Engineer: The target is YabA, a replication initiation control protein from Alicyclobacillaceae: MDKQAVFAQVAHLEERIGELYGELGSLKKKIIELLEENSKLQIENENLRNRMNRKSSKQGEGSVQMGEGFDALARLYHEGFHVCNAQYGSLRTQGGCMFCLSFLYKEV

The starting design is a 64-residue minibinder: SSEIRKRFVKALKKLAKSMLKKAKKGGGKKKTIKKIETILKLLEEAENDEEAFKEAFRELNRLL

Backbone model:
């Protein structure tokens, strides 16, 4: 086995790992964005449903369980704060947080 | 910071009260119900006591 060929092969593999790492980072970013948008839409959907049900009947009142607490935490997250166990209450400075989103989606 | 803690405590109280209601309705274990009640007591002090807040959140997160 030629030592020069082995060194070239290792260098090539390192470059490919770097490319995969970059793609993984991009995918994580897109997943975070989608989870954040979905969380916002769920809150807005519940707000609209509550407004419609207040005019017709009290059907939305009986569904207030763990979701109400998680909705309040989701609002704090969307205002820019961590809600994960490690950094709760701190202002987020690195964009979206997968740990916070994982916590907010536990009930689902 | 103080306002954020108040809102956090309020959110955690809602979550804990909902968990307690579910545990009592579903025939939950007495040990679990006692833990949630202890968490709610800690949350009553949590707005002004950082250590009470940390312990309440830690114990609540363990039950989830």
């Amino acid at each position: 086995m030629d030592k020069q060929a082995v060194f070239a092969q290792v260098a090539h593999l390192e470059e490919r790992i770097g490319e995969l790492y970059g793609e993984l980072g991009s995918l994580k970013k897109k997943i975070i964005e989608l989870l954040e948008e979905n969380s916002k839409l769920q809150i807005e959907n519940e707000n609209l449903r509550n407004r419609m049900n207040r005019k017709s009947s009290k059907q939305g009142e009986g569904s207030v369980q763990m979701g109400e607490g998680f909705d309040a935490l989701a609002r704090l997250y969307h205002e820019g704060f961590h809600v994960c166990n490690a950094q709760y209450g701190s202002l987020r400075t690195q964009g979206g947080c997968m740990f916070c989103l994982s916590f907010l989606y536990k009930e689902v | 910071s103080s306002e954020i803690r108040k809102r956090f405590v309020k959110a955690l109280k809602k979550l804990a009260k909902s968990m307690l209601k579910k545990a009592k309705k579903g025939g939950g274990k007495k040990k679990t119900i006692k833990k949630i009640e202890t968490i709610l007591k800690l949350l009553e002090e949590a707005e002004n006591d950082e250590e009470a807040f940390k312990e309440a959140f830690r114990e609540l997160n363990r039950l989830l």

How does it sit?

Analyst: Mainly on its first and third helices. Along helix 1, Ile4 meets target Phe81, Arg7 forms a salt bridge with target Glu79, and Phe8 nestles among target Leu73, Leu76, Val83, Tyr88 and Gly89. Binder Ala11 lies against target Ala72 and Leu73, while binder Leu15, Ser18 and Met19 gather around target Met66. On helix 3, Phe53 and Phe57 share target Tyr88. The structures and binding outcomes discussed here are all computed predictions, not measurements.

Engineer: Does the binder edit Ala11Tyr give stronger binding than the starting design?

Analyst: No, predicted binding weakens greatly. Alanine fits against target Ala72 and Leu73, whereas the mutant has no reliable placement. The helices probably approach too closely here to admit an aromatic ring.

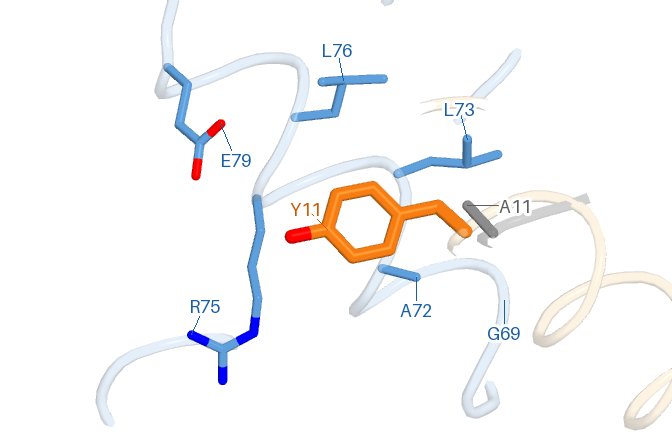
Ala11Tyr near target Ala72 and Leu73, with the old side chain gray, the new one orange and target residues blue. Dashes in these pictures mark polar contacts in a single prediction; a bond that most other predictions lack is treated as absent in the text.

Engineer: How does Ala11Gln with Ser18Asp look for binding?

Analyst: Poor; modelled binding deteriorates sharply, and no convincing pose emerges. Glutamine may crowd the alanine's site, while aspartate puts a charge where serine donates a hydrogen bond to the backbone of target Met66. Either could be responsible.

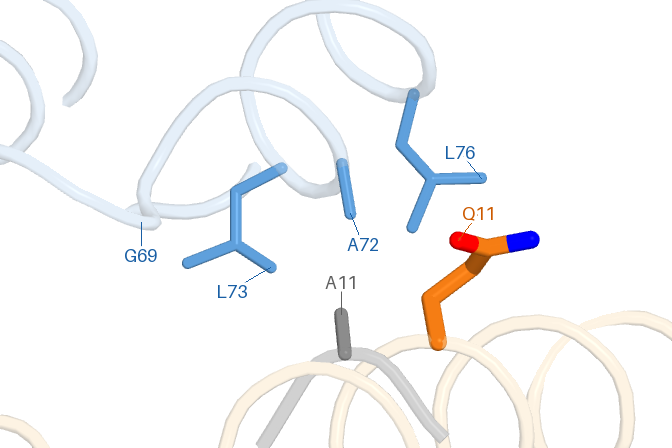
Ala11Gln beside target Gly69, Ala72, Leu73 and Leu76.

Engineer: Does Lys22Glu with Arg58Lys help or hurt?

Analyst: Neither, as predicted. Binder position 22 has no lasting contact with either charge, and position 58 only grazes target Asn85 before and after. Binder Asn61 loses its contact with that asparagine at no evident cost. The starting design remains the parent.

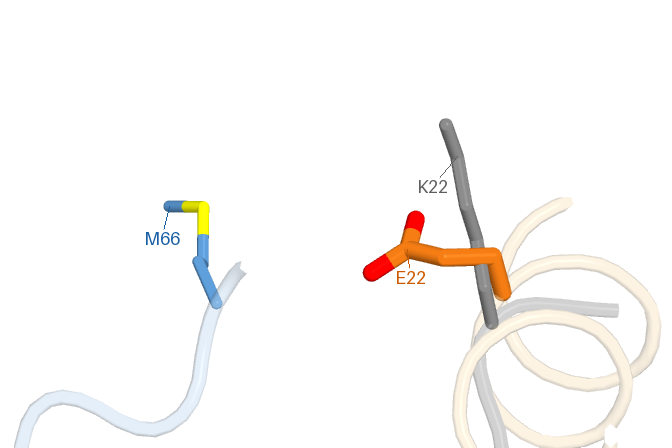
Lys22Glu with target Met66.

Engineer: Does Ile4Val with Lys54Tyr bind more strongly than the parent?

Analyst: No, binding is expected to weaken. Valine still meets target Phe81, tyrosine rests on target Tyr88 where lysine only brushes it, and binder Leu12 gains target Leu73. These added contacts leave the decline unexplained.

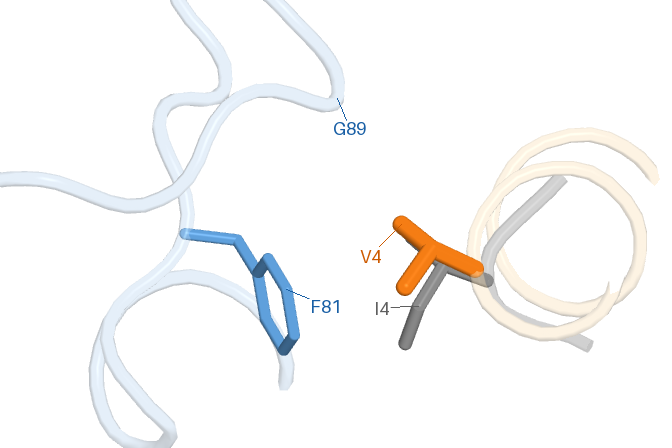
Ile4Val beside target Phe81 and Gly89.

Engineer: How do Ala11Lys and Lys22Leu look together?

Analyst: Poor; computed binding falls steeply, with no dependable pose. Binder Lys22 has no stable contact to lose, so suspicion falls on the long, charged lysine replacing alanine against target Ala72 and Leu73.

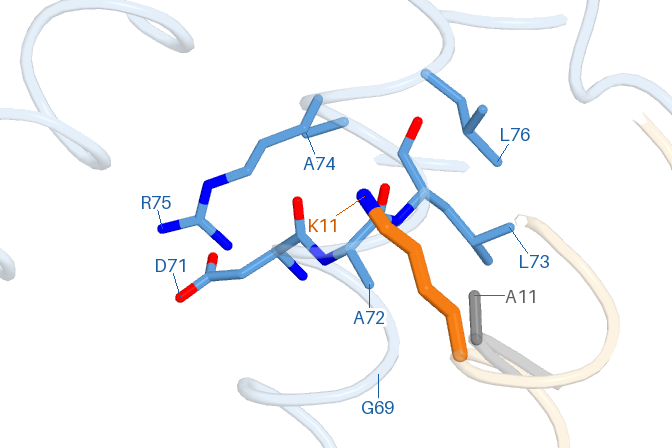
Ala11Lys laid onto the parent's pose, near target Ala72, Leu73 and Arg75.

Engineer: Does Arg7Lys with Leu15Met help or hurt?

Analyst: It hurts badly in the prediction, leaving the placement uncertain. Lysine keeps the charge but may not reproduce arginine's fit against target Leu76 and Glu79. Methionine is more flexible than the leucine resting on target Met66 and Phe70. Their effects cannot be separated.

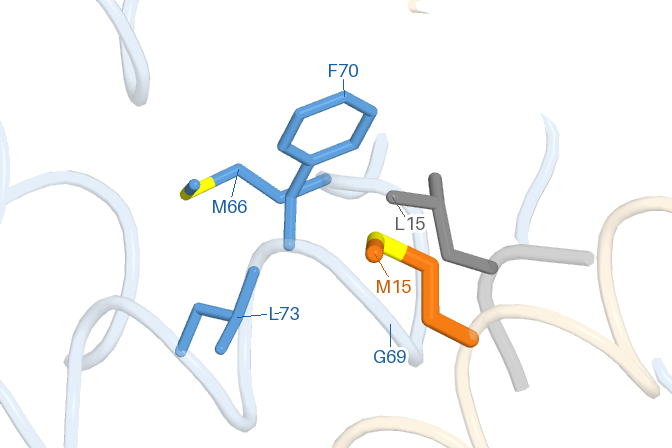
Leu15Met among target Met66, Gly69, Phe70 and Leu73.

Engineer: Do Ile4Phe and Leu12Lys strengthen binding over the parent?

Analyst: No, predicted binding is far weaker, and the mutant finds no clear seat. Phenylalanine may be too bulky beside target Phe81. Lysine adds a charge where leucine skims the hydrophobic target Leu73, which could also be costly.

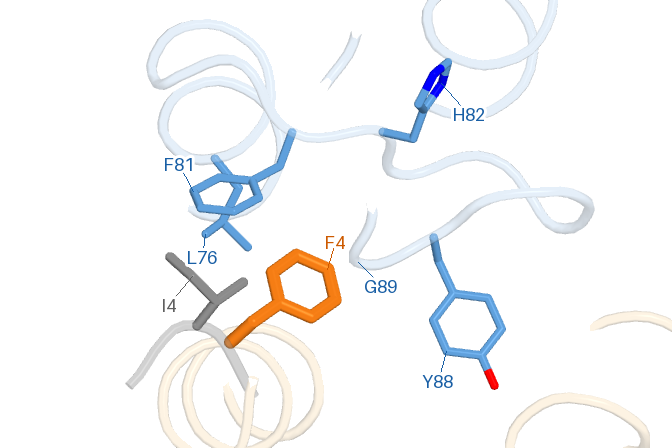
Ile4Phe near target Leu76, Phe81 and Tyr88.

Engineer: What is the outlook for Phe8Tyr with Ala11Gln?

Analyst: Poor; modelled binding drops heavily, without a trustworthy pose. Tyrosine brings a hydroxyl into the largely nonpolar patch around target Leu76 and Val83. However, every mutant so far that enlarges binder Ala11 fares as badly, so the hydroxyl may not be to blame.

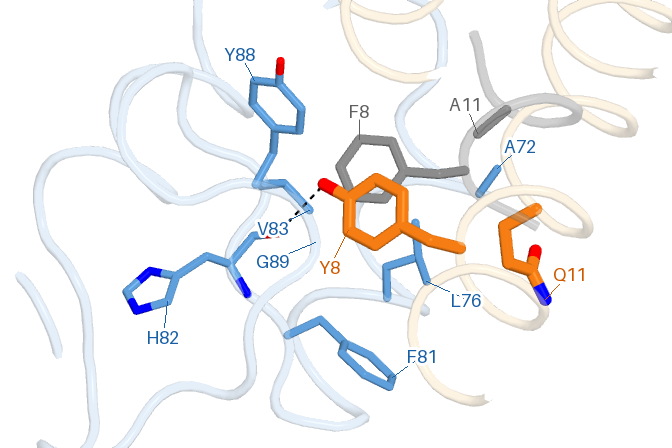
Phe8Tyr and Ala11Gln with target Ala72, Leu76, Val83 and Tyr88.

Engineer: Does Lys14Leu help or hurt?

Analyst: It helps predicted binding. Lysine hardly reaches target Glu68 and Gly69, whereas leucine settles against both, although binder Asn61 loses target Asn85. Glycine leaves the target's helix surface exposed, and a nonpolar side chain plausibly covers it better. This mutant becomes the parent.

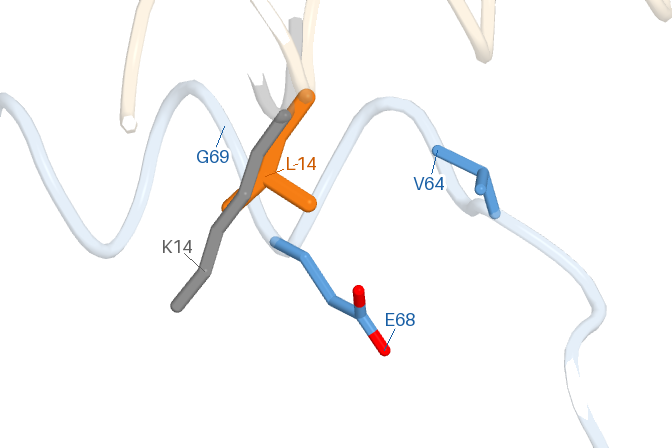
Lys14Leu beside target Val64, Glu68 and Gly69.

Engineer: Does Arg7Tyr with Ser18Met bind more strongly than this parent?

Analyst: No, computed binding weakens drastically, and no pose is credible. Tyrosine cannot form the salt bridge to target Glu79, and methionine cannot supply serine's hydrogen bond to the backbone of target Met66. Either loss, or the added bulk, might matter.

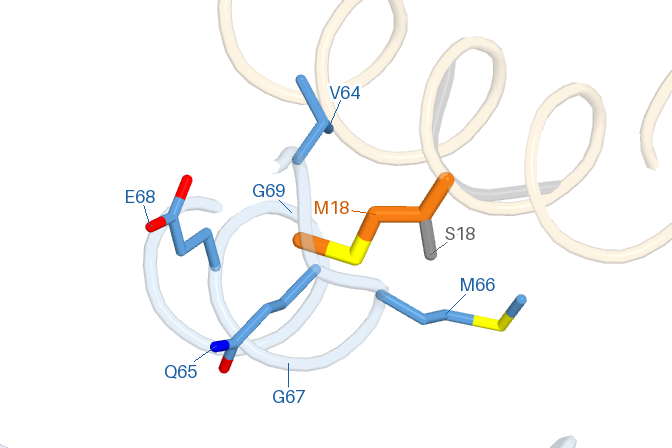
Ser18Met laid onto the parent's pose, near target Val64, Gln65 and Met66.

Engineer: How does Asn61Pro look for binding?

Analyst: Poor; predicted binding deteriorates. Asparagine hydrogen-bonds to target Lys106; proline holds it through a backbone bond and touches target Phe103. But binder Phe57 loses target Cys84 and Phe103, and binder Phe8 loses target Tyr88. Proline probably distorts the end of helix 3, at a cost that new contacts elsewhere do not repay.

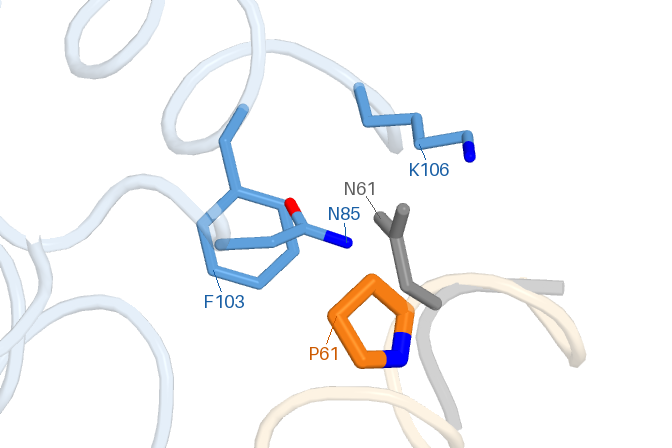
Asn61Pro with target Asn85, Phe103 and Lys106.

Engineer: Do Lys21Glu and Phe57Leu help or hurt?

Analyst: They hurt modelled binding. Binder position 21 stays at the fringe, while leucine keeps target Asn85 and Tyr88 but gives up Cys84 and Phe103. The ring's reach seems useful, though the charge reversal may contribute.

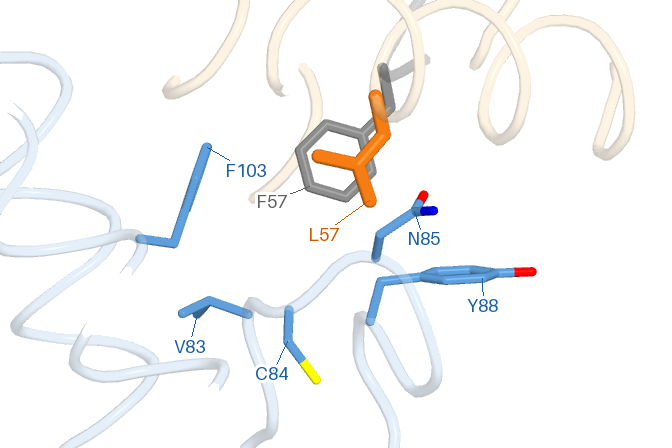
Phe57Leu among target Cys84, Asn85, Tyr88 and Phe103.

Engineer: Does Ile4Val with Phe8Leu bring stronger binding?

Analyst: No; predicted binding roughly matches the parent, so neither edit is kept. Valine holds target Phe81 and trades Leu76 for Gly89, while leucine retains only target Leu76 and Tyr88. An aromatic ring appears dispensable at binder position 8.

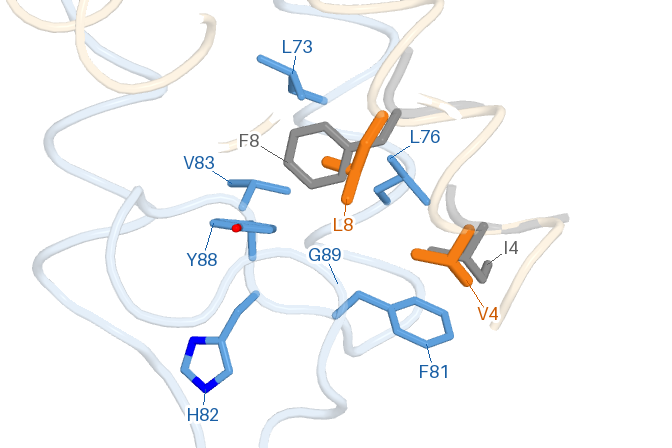
Phe8Leu and Ile4Val near target Leu76, Phe81, Tyr88 and Gly89.

Engineer: How does Arg5Ile with Leu12Trp look?

Analyst: Poor; computed binding declines. Neither original residue has a persistent contact, nor does the isoleucine. Tryptophan reaches target Leu73 and Tyr88, but binder Phe8 loses that tyrosine and binder Phe57 loses target Phe103. The large ring may be displacing its neighbours.

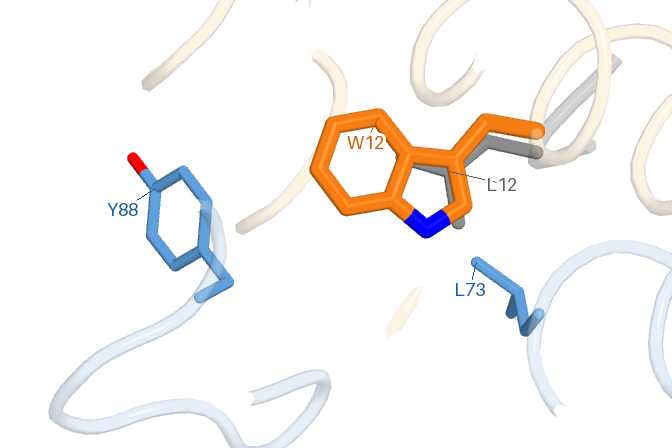
Leu12Trp beside target Leu73 and Tyr88.

Engineer: Does Phe8Ile with Leu15Ile help or hurt?

Analyst: It helps, by prediction, and both edits enter the parent. Binder Ile8 keeps target Leu73, Val83 and Tyr88, and binder Ile15 keeps target Met66, Gly69 and Phe70. Binder Ile4 and Ala11 gain target Gly69 or Gly89, the alanine taking the former, and binder Arg5 gains target Tyr88. Helix 1 may seat better with these compact side chains, even though binder Ser18 loses its hydrogen bond and binder Phe57 leaves target Tyr88.

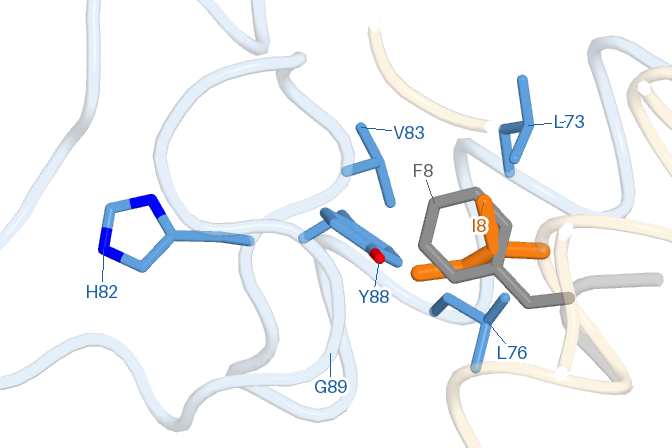
Phe8Ile among target Leu73, Leu76, Val83 and Tyr88.

Engineer: Do Ser18Gly and Leu64Ile give stronger binding than that parent?

Analyst: Yes, stronger binding is predicted, and both carry forward. Glycine only skims target Gln65 and Met66, where serine sits snugly, while isoleucine adds target Phe70 to Phe103 and Lys106. Binder Met19 and Lys21 gain target Met66 and Gly62 respectively, and binder Arg5 hydrogen-bonds to the backbone of target Tyr88. Either edit might permit a closer fit.

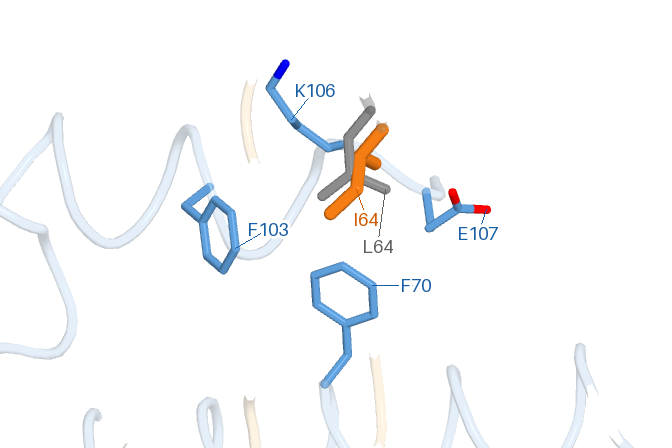
Leu64Ile near target Phe70, Phe103 and Lys106.

Engineer: How does Lys29Ser with Ile64Leu look for binding?

Analyst: Poor; modelled binding worsens. Binder position 29 stays off the interface, and leucine touches target Phe70, Phe103 and Lys106 just as isoleucine does, so the contacts offer no explanation. A preference for isoleucine's shape fits both mutants at position 64, but neither isolates it.

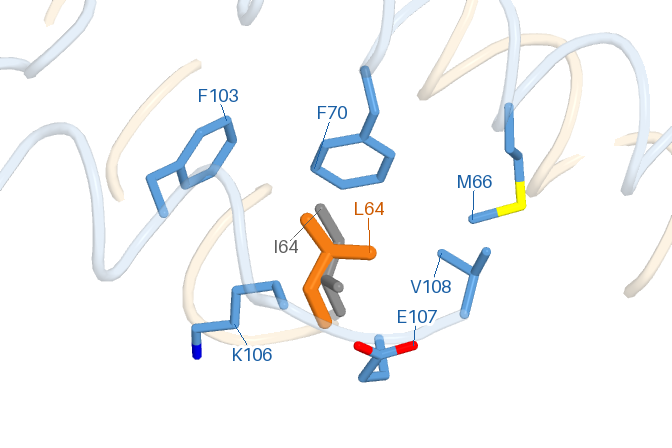
Ile64Leu with target Phe70, Phe103 and Lys106.

Engineer: Does Phe53Gly help or hurt?

Analyst: It hurts predicted binding. The ring leans on target Tyr88, which glycine scarcely reaches. Binder Arg5 and Glu50 also lose that tyrosine, although binder Lys54 gains it. Removing the ring probably costs packing and may loosen helix 3.

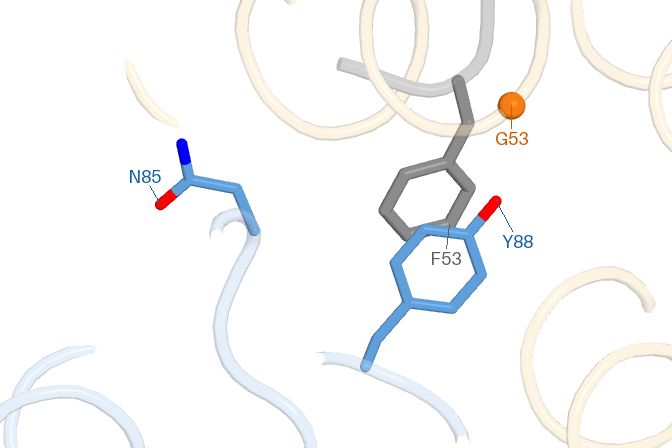
Phe53Gly beside target Asn85 and Tyr88.

Engineer: Which design comes out best overall?

Analyst: The one carrying Phe8Ile, Lys14Leu, Leu15Ile, Ser18Gly and Leu64Ile. It is predicted to bind far better than the start, with a confidently modelled interface: SSEIRKRIVKALKLIAKGMLKKAKKGGGKKKTIKKIETILKLLEEAENDEEAFKEAFRELNRLI

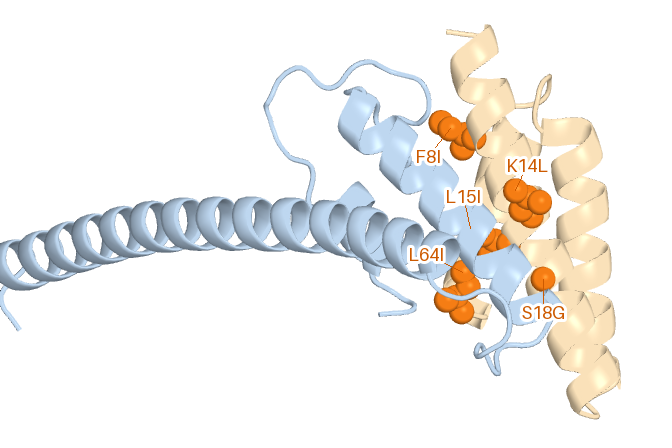
The whole final complex, with the target pale blue, the binder pale orange and side chains that differ from the start as orange spheres.

Engineer: What does this target want from a binder?

Analyst: The predictions favor a compact, nonpolar face on helix 1: Ile4 on target Phe81, Ile8 among target Leu73, Val83 and Tyr88, and a small Ala11, with Leu14 and Ile15, around target Gly69. Binder Arg7 and Arg5 add polar links to target Glu79 and the backbone of Tyr88.

On helix 3, they favor aromatic rings, with Phe53 on target Tyr88 and Phe57 across target Cys84, Asn85 and Phe103. Binder Asn61 hydrogen-bonds to target Lys106, and binder Ile64 reaches target Phe70. Of the retained edits, only Lys14Leu earns credit alone; the others are supported as pairs.

They argue against enlarging binder position 11, placing proline at 61 or stripping the ring from 53. Less directly, they discourage bulk or charge at 12 and 18, and replacing Arg7. Extra contacts alone do not assure better predicted binding.